# Side-chain replacements in a minibinder for a Butyrivibrio DUF2716 protein

A histidine stands out in the site under review, lying in a loop between a glutamine and an aspartate on a surface rich in aromatic side chains. The target is a DUF2716 domain-containing protein from an unclassified Butyrivibrio, possibly one domain of it. The binder has 63 residues and meets it with an N-terminal loop and two helices.

Target sequence: MRRITSDEEYNLIWDRIFSEFCFKPSYNEWKDQSWIKIPKSSKTYKIATSCWNEKAEAIVNSLFEEISDSEVYALDYQHDCFEYKPSEHIPYEYSYQDAGFNIYFPTYYPNGDYHFFIDKDWTYGMFGHPWKQEIVVWGKELIEQFDKLRKQGVPGIFID

Starting binder: MFPFSERFPSREEWKREQIENLLKSIEFHIRQIEENPGDERIVERSLSHIYDDAKRIREILAM

Here is the predicted structure of the unmutated complex.
């Protein structure tokens, strides 16, 4: 994985998120305007109310791995962002930098932050809403993978 | 961290929005610890995240 440390690369990615998805972050759940407008054909999934454990994160990682071995952006609003390959990713992986900083790789579960996982070609991805217990998935193949997983009935991933 | 931008009416409103989002993250991670006390990976990660959120709040306040 590669941490996105260049201000130029970081701002380019987030400027695109704000413009293409009309991303509107807000702390206020009852006045929440924290939503995205994505291009055509997305699907919303209701997820577990607690964070996904290591096994659940690994299962979700396998869905990304199944559709491509391309790099993906792992984007955590207000925190560190990364470029990675799902085939090389270990769940709950994070890297430490020196001097009192805890630097960690974001989970697929939107654990208190707005999370985006977007392929480098910007063709498929996932947005996680931290308080709605929802993910929005786009890209036909990725939706098919999430639908397959939901039909399997694995406990602790989706709302039963 | 996001620089101040035209999407926020003022620098003070930008700082407030950033801090409030970080406080919501802290609250979420405290709840994850309370709900999953036996899951060492969730507890360890949530504590680390809380610590980092507090440091980022201090950084914003110093701006």
């Amino acid at each position: 994985m590669r941490r996105i440390t260049s201000d130029e690369e970081y701002n380019l990615i987030w400027d695109r998120i704000f413009s293409e998805f009309c991303f509107k972050p807000s702390y206020n759940e009852w006045k929440d305007q924290s939503w995205i407008k994505i291009p055509k054909s997305s699907k919303t999934y209701k997820i577990a109310t607690s964070c996904w454990n290591e096994k659940a994160e690994a299962i979700v990682n396998s869905l990304f791995e199944e559709i491509s071995d391309s790099e993906v952006y792992a984007l955590d609003y207000q925190h560190d962002c990364f470029e990675y390959k799902p085939s090389e990713h270990i769940p709950y992986e994070y890297s430490y930098q020196d001097a009192g900083f805890n630097i960690y790789f974001p989970t697929y579960y939107p654990n208190g932050d707005y999370h985006f996982f977007i392929d480098k070609d910007w063709t498929y991805g996932m947005f996680g809403h931290p308080w709605k217990q929802e993910i929005v998935v786009w890209g036909k193949e990725l939706i098919e993978q999430f639908d397959k997983l939901r039909k399997q009935g694995v406990p602790g991933i989706f709302i039963d | 961290m996001f620089p101040f931008s035209e999407r926020f009416p003022s620098r003070e409103e930008w700082k407030r929005e950033q801090i409030e989002n970080l406080l919501k993250s802290i609250e979420f991670h405290i709840r994850q610890i309370e709900e999953n006390p036996g899951d060492e990976r969730i507890v360890e990660r949530s504590l680390s995240h809380i610590y980092d959120d507090a440091k980022r709040i201090r950084e914003i306040l110093a701006m």

All structures and effects described here come from computation, and none has been confirmed by experiment. Each step makes replacements in the binder and is compared with the parent sequence, meaning the best design up to that point.

## Step 1: p.Asp53Asn

With p.Asp53Asn, the binder may well bind the target more avidly, as modelled. In the second helix, both Asp53 and Asn53 hydrogen-bond to target His79, and binder Ser25 now bonds to the backbone of target Gly112. The amide probably helps by keeping the histidine bond while removing a negative charge near an acidic loop. The replacement is carried forward.

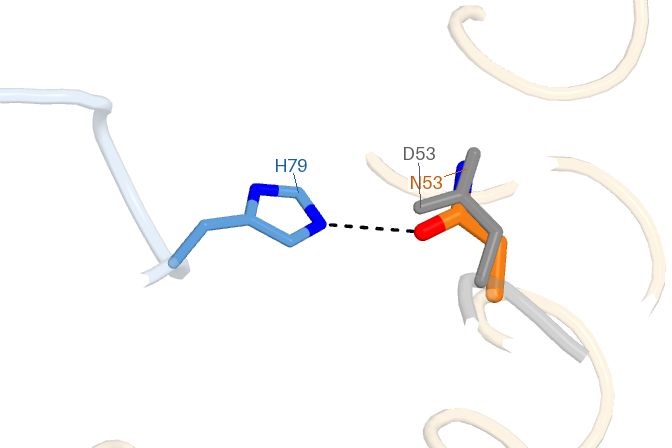
The p.Asp53Asn site with target His79, showing the old side chain in gray, the new one in orange and the target in blue. Dashes in these pictures mark polar contacts in a single prediction; a bond that most other predictions lack is treated as absent in the text.

## Step 2: p.Met1Ile/p.Asp52Asn

All told, the p.Met1Ile/p.Asp52Asn variant is predicted to bind more strongly. At the N-terminus, Met1 has no stable partner, while Ile1 grazes target Tyr10 and Gln78. In the second helix, Asp52 hydrogen-bonds to target Asn102 and Tyr104, whereas Asn52 rests against target Phe101 and Asn102 and bonds to the latter's backbone. Binder Gln18 loses some packing with target Gln78. Neither replacement can take the credit alone, and both join the parent sequence.

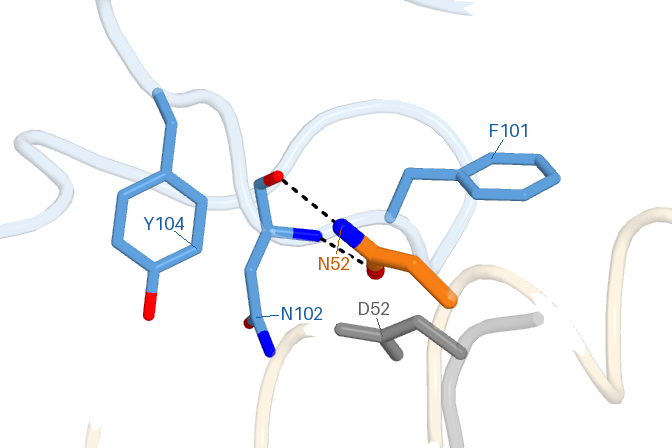
The p.Asp52Asn site with target Phe101, Asn102 and Tyr104.

## Step 3: p.Asn36Ser

In comparison to the parent sequence, the binder carrying p.Asn36Ser shows essentially no change in predicted affinity. Asn36, in the loop between the helices, only brushes target Ser50, and the shorter serine has no lasting contact. So faint a touch appears dispensable. The parent keeps Asn36.

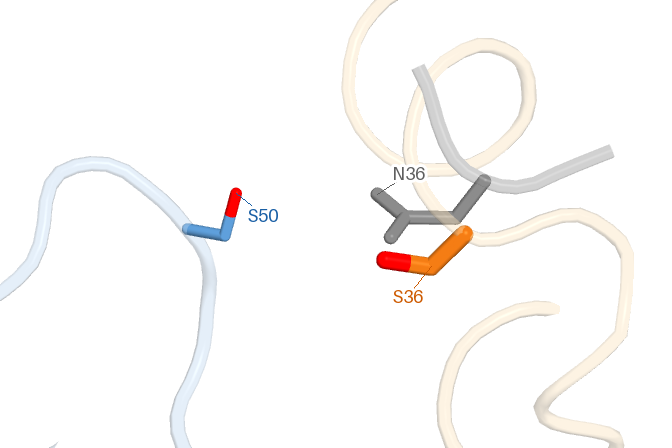
The p.Asn36Ser site with target Ser50.

## Step 4: p.Arg45Lys

With p.Arg45Lys, the binder is expected to bind much as before. Arg45, in the second helix, hydrogen-bonds to target Tyr92 and lies against both it and target Tyr104. Lysine only skims target Glu93 and Tyr104. Binder Asn21 gains a bond to the backbone of target Pro25, while binder Glu17 and Ser48 lose tyrosine contacts. A long, positive side chain may be enough here, but the replacement is not kept.

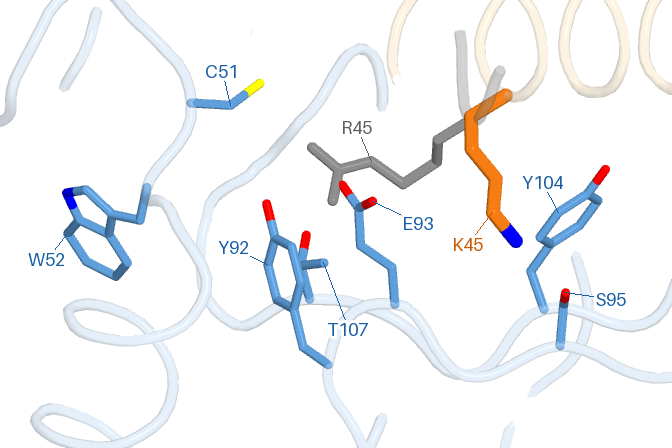
The p.Arg45Lys site with nearby target residues, including Tyr92, Glu93 and Tyr104.

## Step 5: p.Asn36Phe/p.Arg45Lys

Overall, the p.Asn36Phe/p.Arg45Lys variant binds more weakly in the prediction. Phe36 touches target Ser50 as lightly as asparagine does, and Lys45 trades arginine's tyrosine contacts for a salt bridge with target Glu93. Since lysine alone is neutral, suspicion falls on the combination or on the phenylalanine, a hydrophobic ring that finds little to cover. Neither replacement is retained.

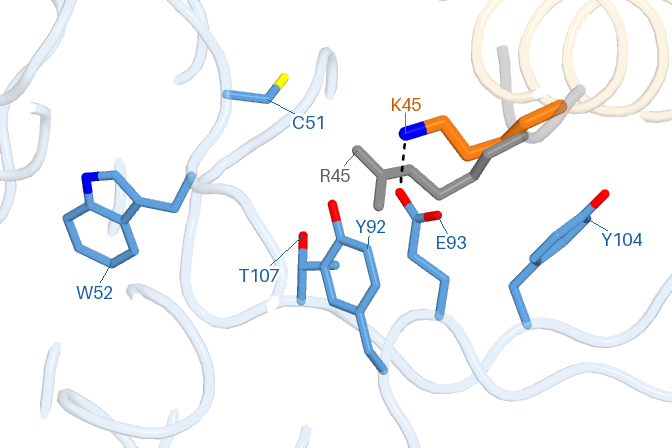
The p.Arg45Lys site in this double variant, with target residues including Tyr92, Glu93 and Tyr104.

## Step 6: p.Ser25Lys

Relative to the parent sequence, the binder carrying p.Ser25Lys shows a large loss of predicted affinity. Ser25, in the first helix, hydrogen-bonds to target Asp113 and the backbone of target Gly112. Lysine gives up those bonds for a salt bridge with target Asp76 and a bond to target His79. Binder Gln18 and His29 also lose their bonds to target Tyr77 and Asn111, respectively. The long side chain seems to disturb a close polar fit, and serine stays.

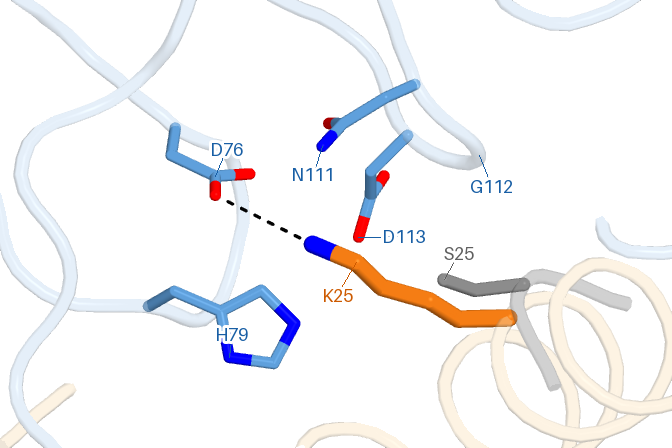
The p.Ser25Lys site with target Asp76, His79, Asn111, Gly112 and Asp113.

## Step 7: p.Arg45Ser

With p.Arg45Ser, the modelled binder may well hold the target less avidly. Serine loses arginine's bond and packing with target Tyr92 and makes only glancing contact with target Glu93 and Tyr104. Lysine alone has similarly faint contacts without a penalty, so the missing length or positive charge is a likelier cause than the missing bond. Arg45 remains.

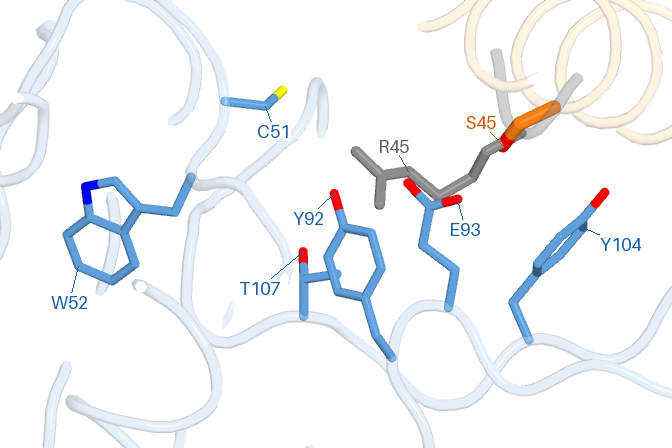
The p.Arg45Ser site with target residues including Tyr92, Glu93 and Tyr104.

## Step 8: p.Ile1Ala/p.Gln32Glu

Taken together, p.Ile1Ala/p.Gln32Glu leaves predicted binding about the same. Ala1 brushes target Asp7 and Tyr10, remaining as marginal as isoleucine. In the first helix, Gln32 lies against target Cys51 and bonds to its backbone, while glutamate, lacking an amide donor, merely grazes it. Binder Phe2 moves from target Trp14 and Phe18 to target Gln78. The contacts do not explain why these losses cost so little. The parent is unchanged.

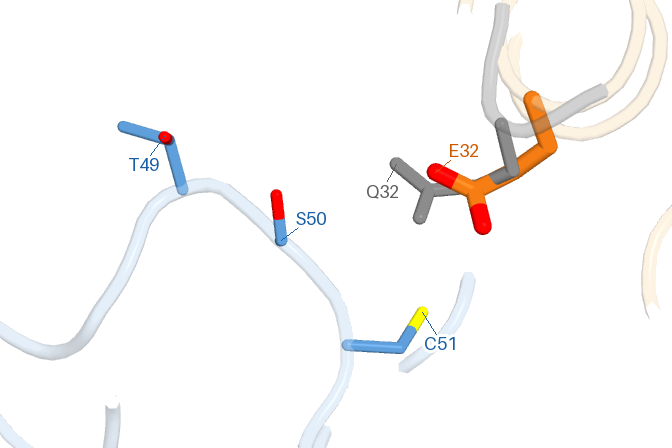
The p.Gln32Glu site with target Thr49, Ser50 and Cys51.

## Step 9: p.Asn36Gln

Against the parent sequence, p.Asn36Gln brings no real change in computed affinity. The longer amide adds a faint touch on target Cys51 to the one on target Ser50. As with serine, this loop position seems indifferent to which of these polar side chains it holds. Glutamine is not adopted.

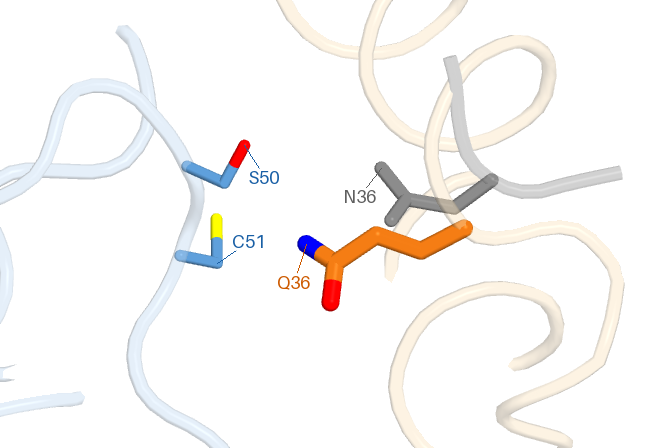
The p.Asn36Gln site with target Ser50 and Cys51.

## Step 10: p.Phe2Trp/p.Arg45Ser

With p.Phe2Trp/p.Arg45Ser, the binder is expected to bind less avidly. Phe2, in the N-terminal loop, nestles against target Trp14, Asp15 and Phe18, while tryptophan leaves that helix and just reaches target Tyr77. Ser45 again loses target Tyr92. Serine alone already lowers predicted binding, so the effect of the larger ring is unresolved. Both replacements are dropped.

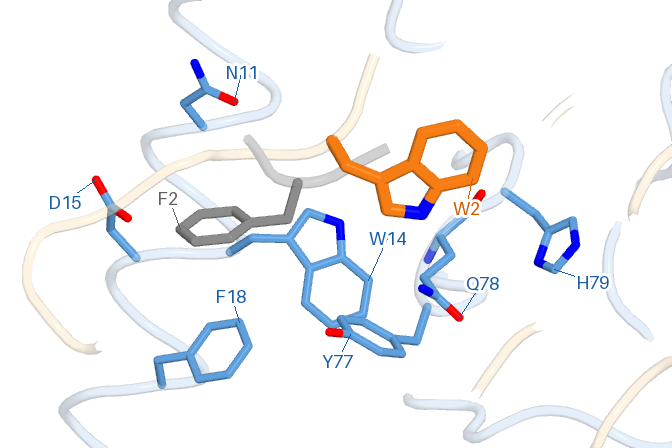
The p.Phe2Trp site with target residues including Trp14, Asp15, Phe18 and Tyr77.

## Step 11: p.Glu20Arg/p.Lys24Glu

All told, the p.Glu20Arg/p.Lys24Glu variant is predicted to bind far more weakly. Both positions lie in the first helix. Arg20 keeps glutamate's contact with target Tyr27 and adds a bond to the backbone of target Ser26. Glu24 still meets target Trp131 but loses lysine's packing with target Tyr27 and its salt bridge to target Glu29.

The binder shifts on the target, with binder Gln18 losing its bonds to target Tyr77 and Gln78, and binder Leu22 leaving the latter. Repulsion from target Glu29 is a plausible cause, though neither replacement is tested alone. The parent stands.

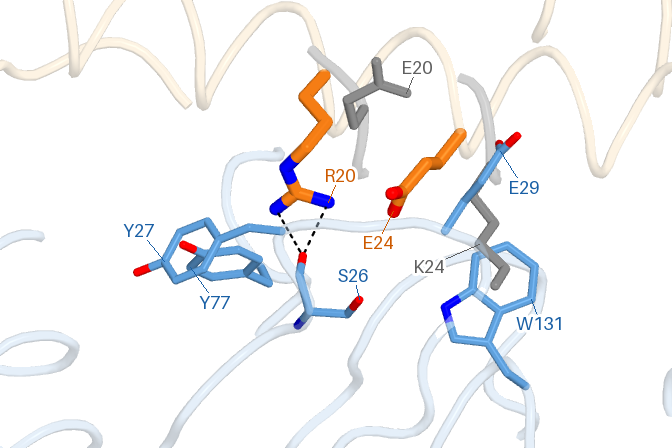
The p.Glu20Arg/p.Lys24Glu sites with target Ser26, Tyr27, Glu29, Tyr77 and Trp131.

## Step 12: p.Phe8Trp

In comparison to the parent sequence, the binder carrying p.Phe8Trp shows a gain in predicted affinity. Phe8, in the N-terminal loop, has no consistent partner, whereas tryptophan settles against target Phe18. The larger ring presumably bridges a gap and buries aromatic surface, outweighing the lost contact between binder Glu17 and target Tyr27. Trp8 enters the parent sequence.

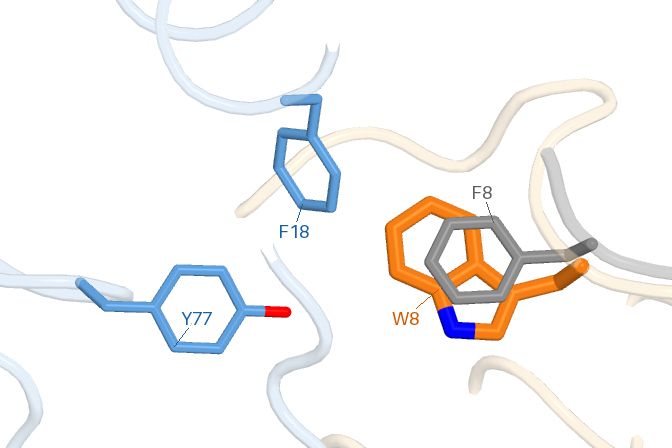
The p.Phe8Trp site with target Phe18 and Tyr77.

## Step 13: p.Arg7Asp

With p.Arg7Asp, the binder may well grip the target less tightly in the model. Arg7, in the same loop, forms a salt bridge with target Asp15 and lies along target Phe18. Aspartate keeps neither contact, probably being too short for the ring and repelled by the acid. New contacts elsewhere, including binder Arg56 with target His79, do not compensate. Arginine is retained.

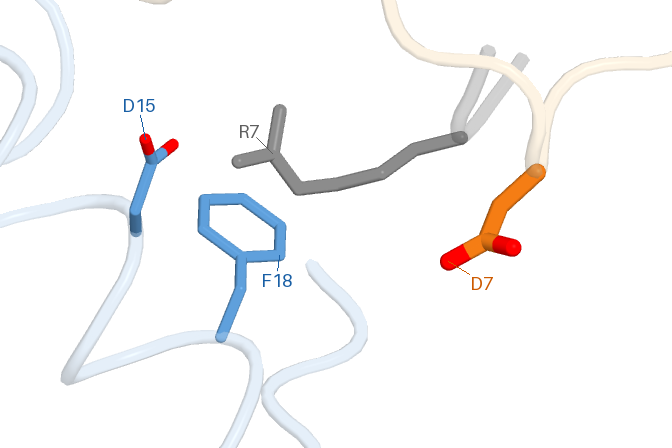
The p.Arg7Asp site with target Asp15 and Phe18.

## Step 14: p.His49Arg

On balance, the p.His49Arg variant is computed to bind much more weakly. His49, in the second helix, rests against target Tyr104. Arginine leaves that ring, touches target His79 and forms salt bridges with target Asp76 and Asp113. These look attractive, but burying a bulky charged group may cost more than they return. His49 stays.

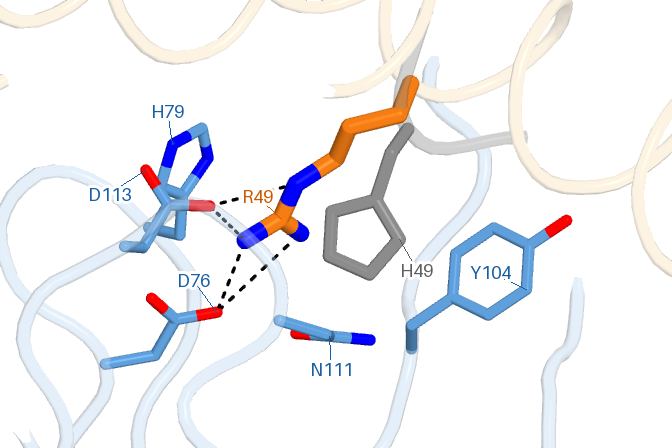
The p.His49Arg site with target Asp76, His79, Tyr104, Asn111 and Asp113.

## Step 15: p.Ser48Thr

Compared with the parent sequence, p.Ser48Thr brings a loss of predicted affinity. Ser48, in the second helix, sits against target Tyr104, and threonine keeps that contact while adding target Asn102. The contacts do not explain the loss, although a branched side chain may crowd the site or suit the helix less well. Serine is kept.

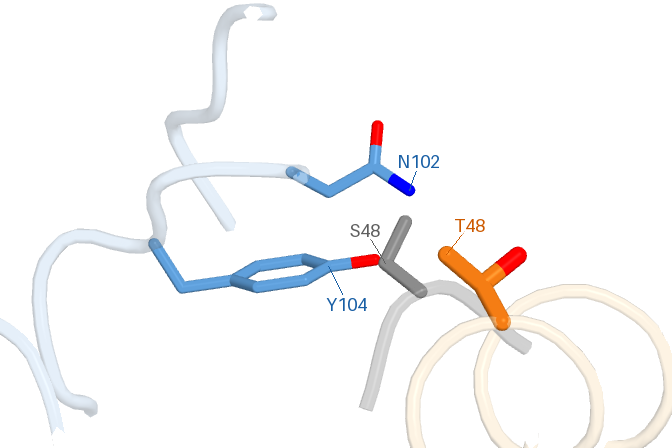
The p.Ser48Thr site with target Asn102 and Tyr104.

## Step 16: p.Asn52Asp

With p.Asn52Asp, the binder is expected to bind about as before. The restored aspartate exchanges packing with target Phe101 and a backbone bond to target Asn102 for bonds to target Asn102 and Tyr104. Binder Arg56 gains target His79, and binder Ser48 loses target Tyr104. Either side chain seems to serve in this background, which cautions against crediting step 2 to Asn52 alone. The parent keeps asparagine.

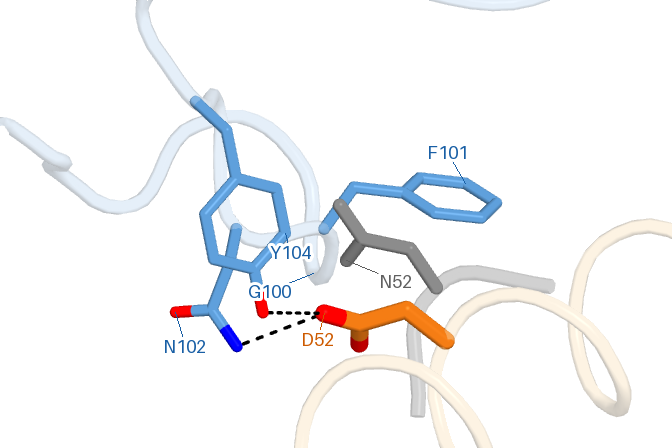
The p.Asn52Asp site with target Gly100, Phe101, Asn102 and Tyr104.

## Step 17: p.His49Lys

All told, the p.His49Lys variant binds more weakly in the prediction. Lysine preserves histidine's contact with target Tyr104, so that contact alone is not sufficient. Together with the arginine result, this suggests that the position prefers a compact, largely neutral ring to a long cation. The replacement is discarded.

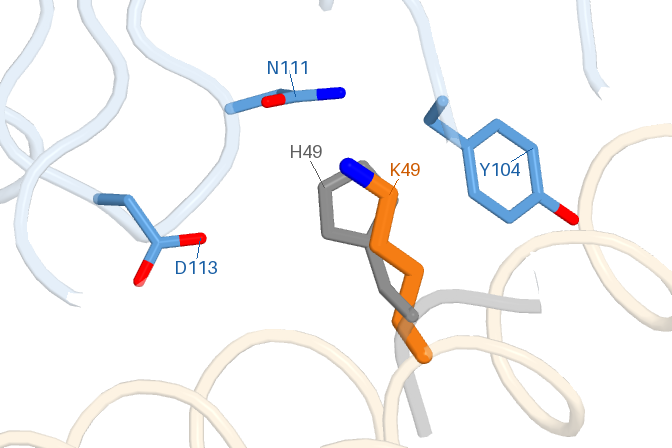
The p.His49Lys site with target Tyr104, Asn111 and Asp113.

## Step 18: p.Leu22Trp

Relative to the parent sequence, the binder carrying p.Leu22Trp shows no appreciable change in predicted affinity. In the first helix, leucine and tryptophan both lean on target Gln78. Binder Phe2 gains a backbone bond to that glutamine as binder Gln18 loses one. The extra bulk finds no new partner and seems only to rearrange its neighbors. Leu22 remains.

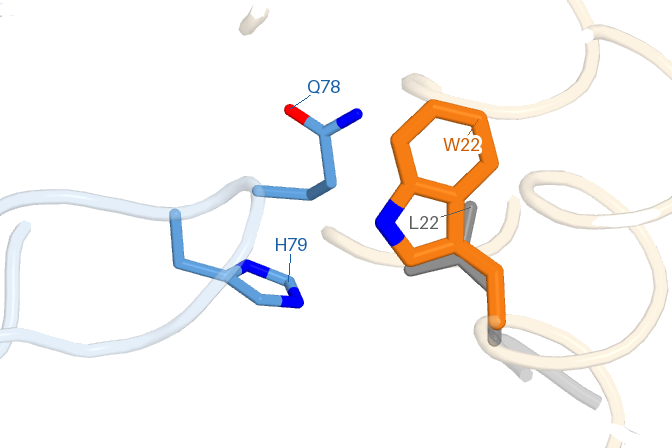
The p.Leu22Trp site with target Gln78 and His79.

## Step 19: p.Arg41Phe

With p.Arg41Phe, the binder is predicted to bind less avidly. Arg41, in the second helix, forms a salt bridge with target Glu54 and lies against target Tyr92. Phenylalanine keeps the tyrosine and adds target Glu93, but cannot pair with either acid. Losing the salt bridge probably accounts for the decline, and arginine stays.

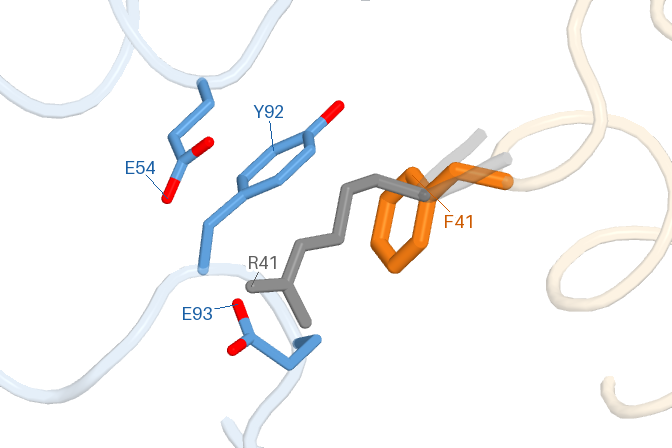
The p.Arg41Phe site with target Glu54, Tyr92 and Glu93.

## The resulting design

The best design overall is the one from step 12, carrying p.Met1Ile/p.Phe8Trp/p.Asp52Asn/p.Asp53Asn. It is predicted to bind far better than the starting design, with a confidently modelled interface.

Final binder: IFPFSERWPSREEWKREQIENLLKSIEFHIRQIEENPGDERIVERSLSHIYNNAKRIREILAM

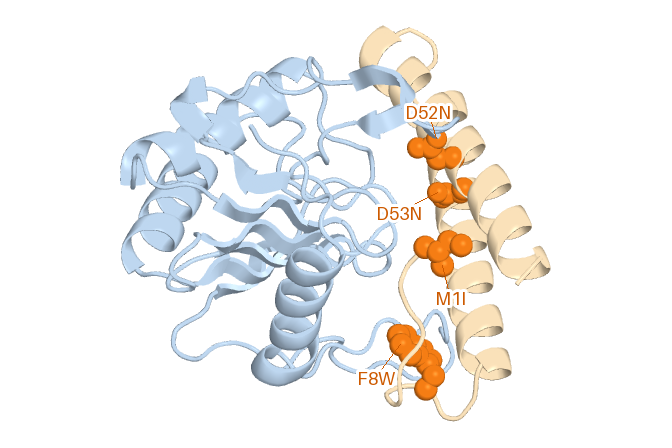
The whole final complex, with the target in pale blue, the binder in pale orange and side chains that differ from the start as orange spheres.

## What the target asks of a binder

In the binder's N-terminal loop, the predictions favor a large aromatic at position 8 against target Phe18, and Arg7 paired with target Asp15. Phe2 covers the neighboring aromatic patch, though its importance is not isolated.

Along the first helix, they favor small, polar Ser25 against target Gly112 and Asp113, and the original Glu20 and Lys24 beside target Tyr27 and Glu29. Binder Gln18, Asn21, Phe28 and His29 also line the modelled interface but are untested.

In the second helix, they favor neutral Asn53 at target His79, Ser48 and His49 against target Tyr104, Arg41 at target Glu54, and a long cation at position 45. Binder position 52 accepts Asn or Asp, position 22 accepts Leu or Trp, and position 36 accepts Asn, Ser or Gln.

The predictions disfavor an acid at binder position 7, phenylalanine at 41, serine at 45, threonine at 48, and the joint charge swap at 20 and 24. They weigh especially against reaching for target Asp76 with lysine at 25 or arginine at 49, since both form salt bridges and both bring large losses of predicted affinity.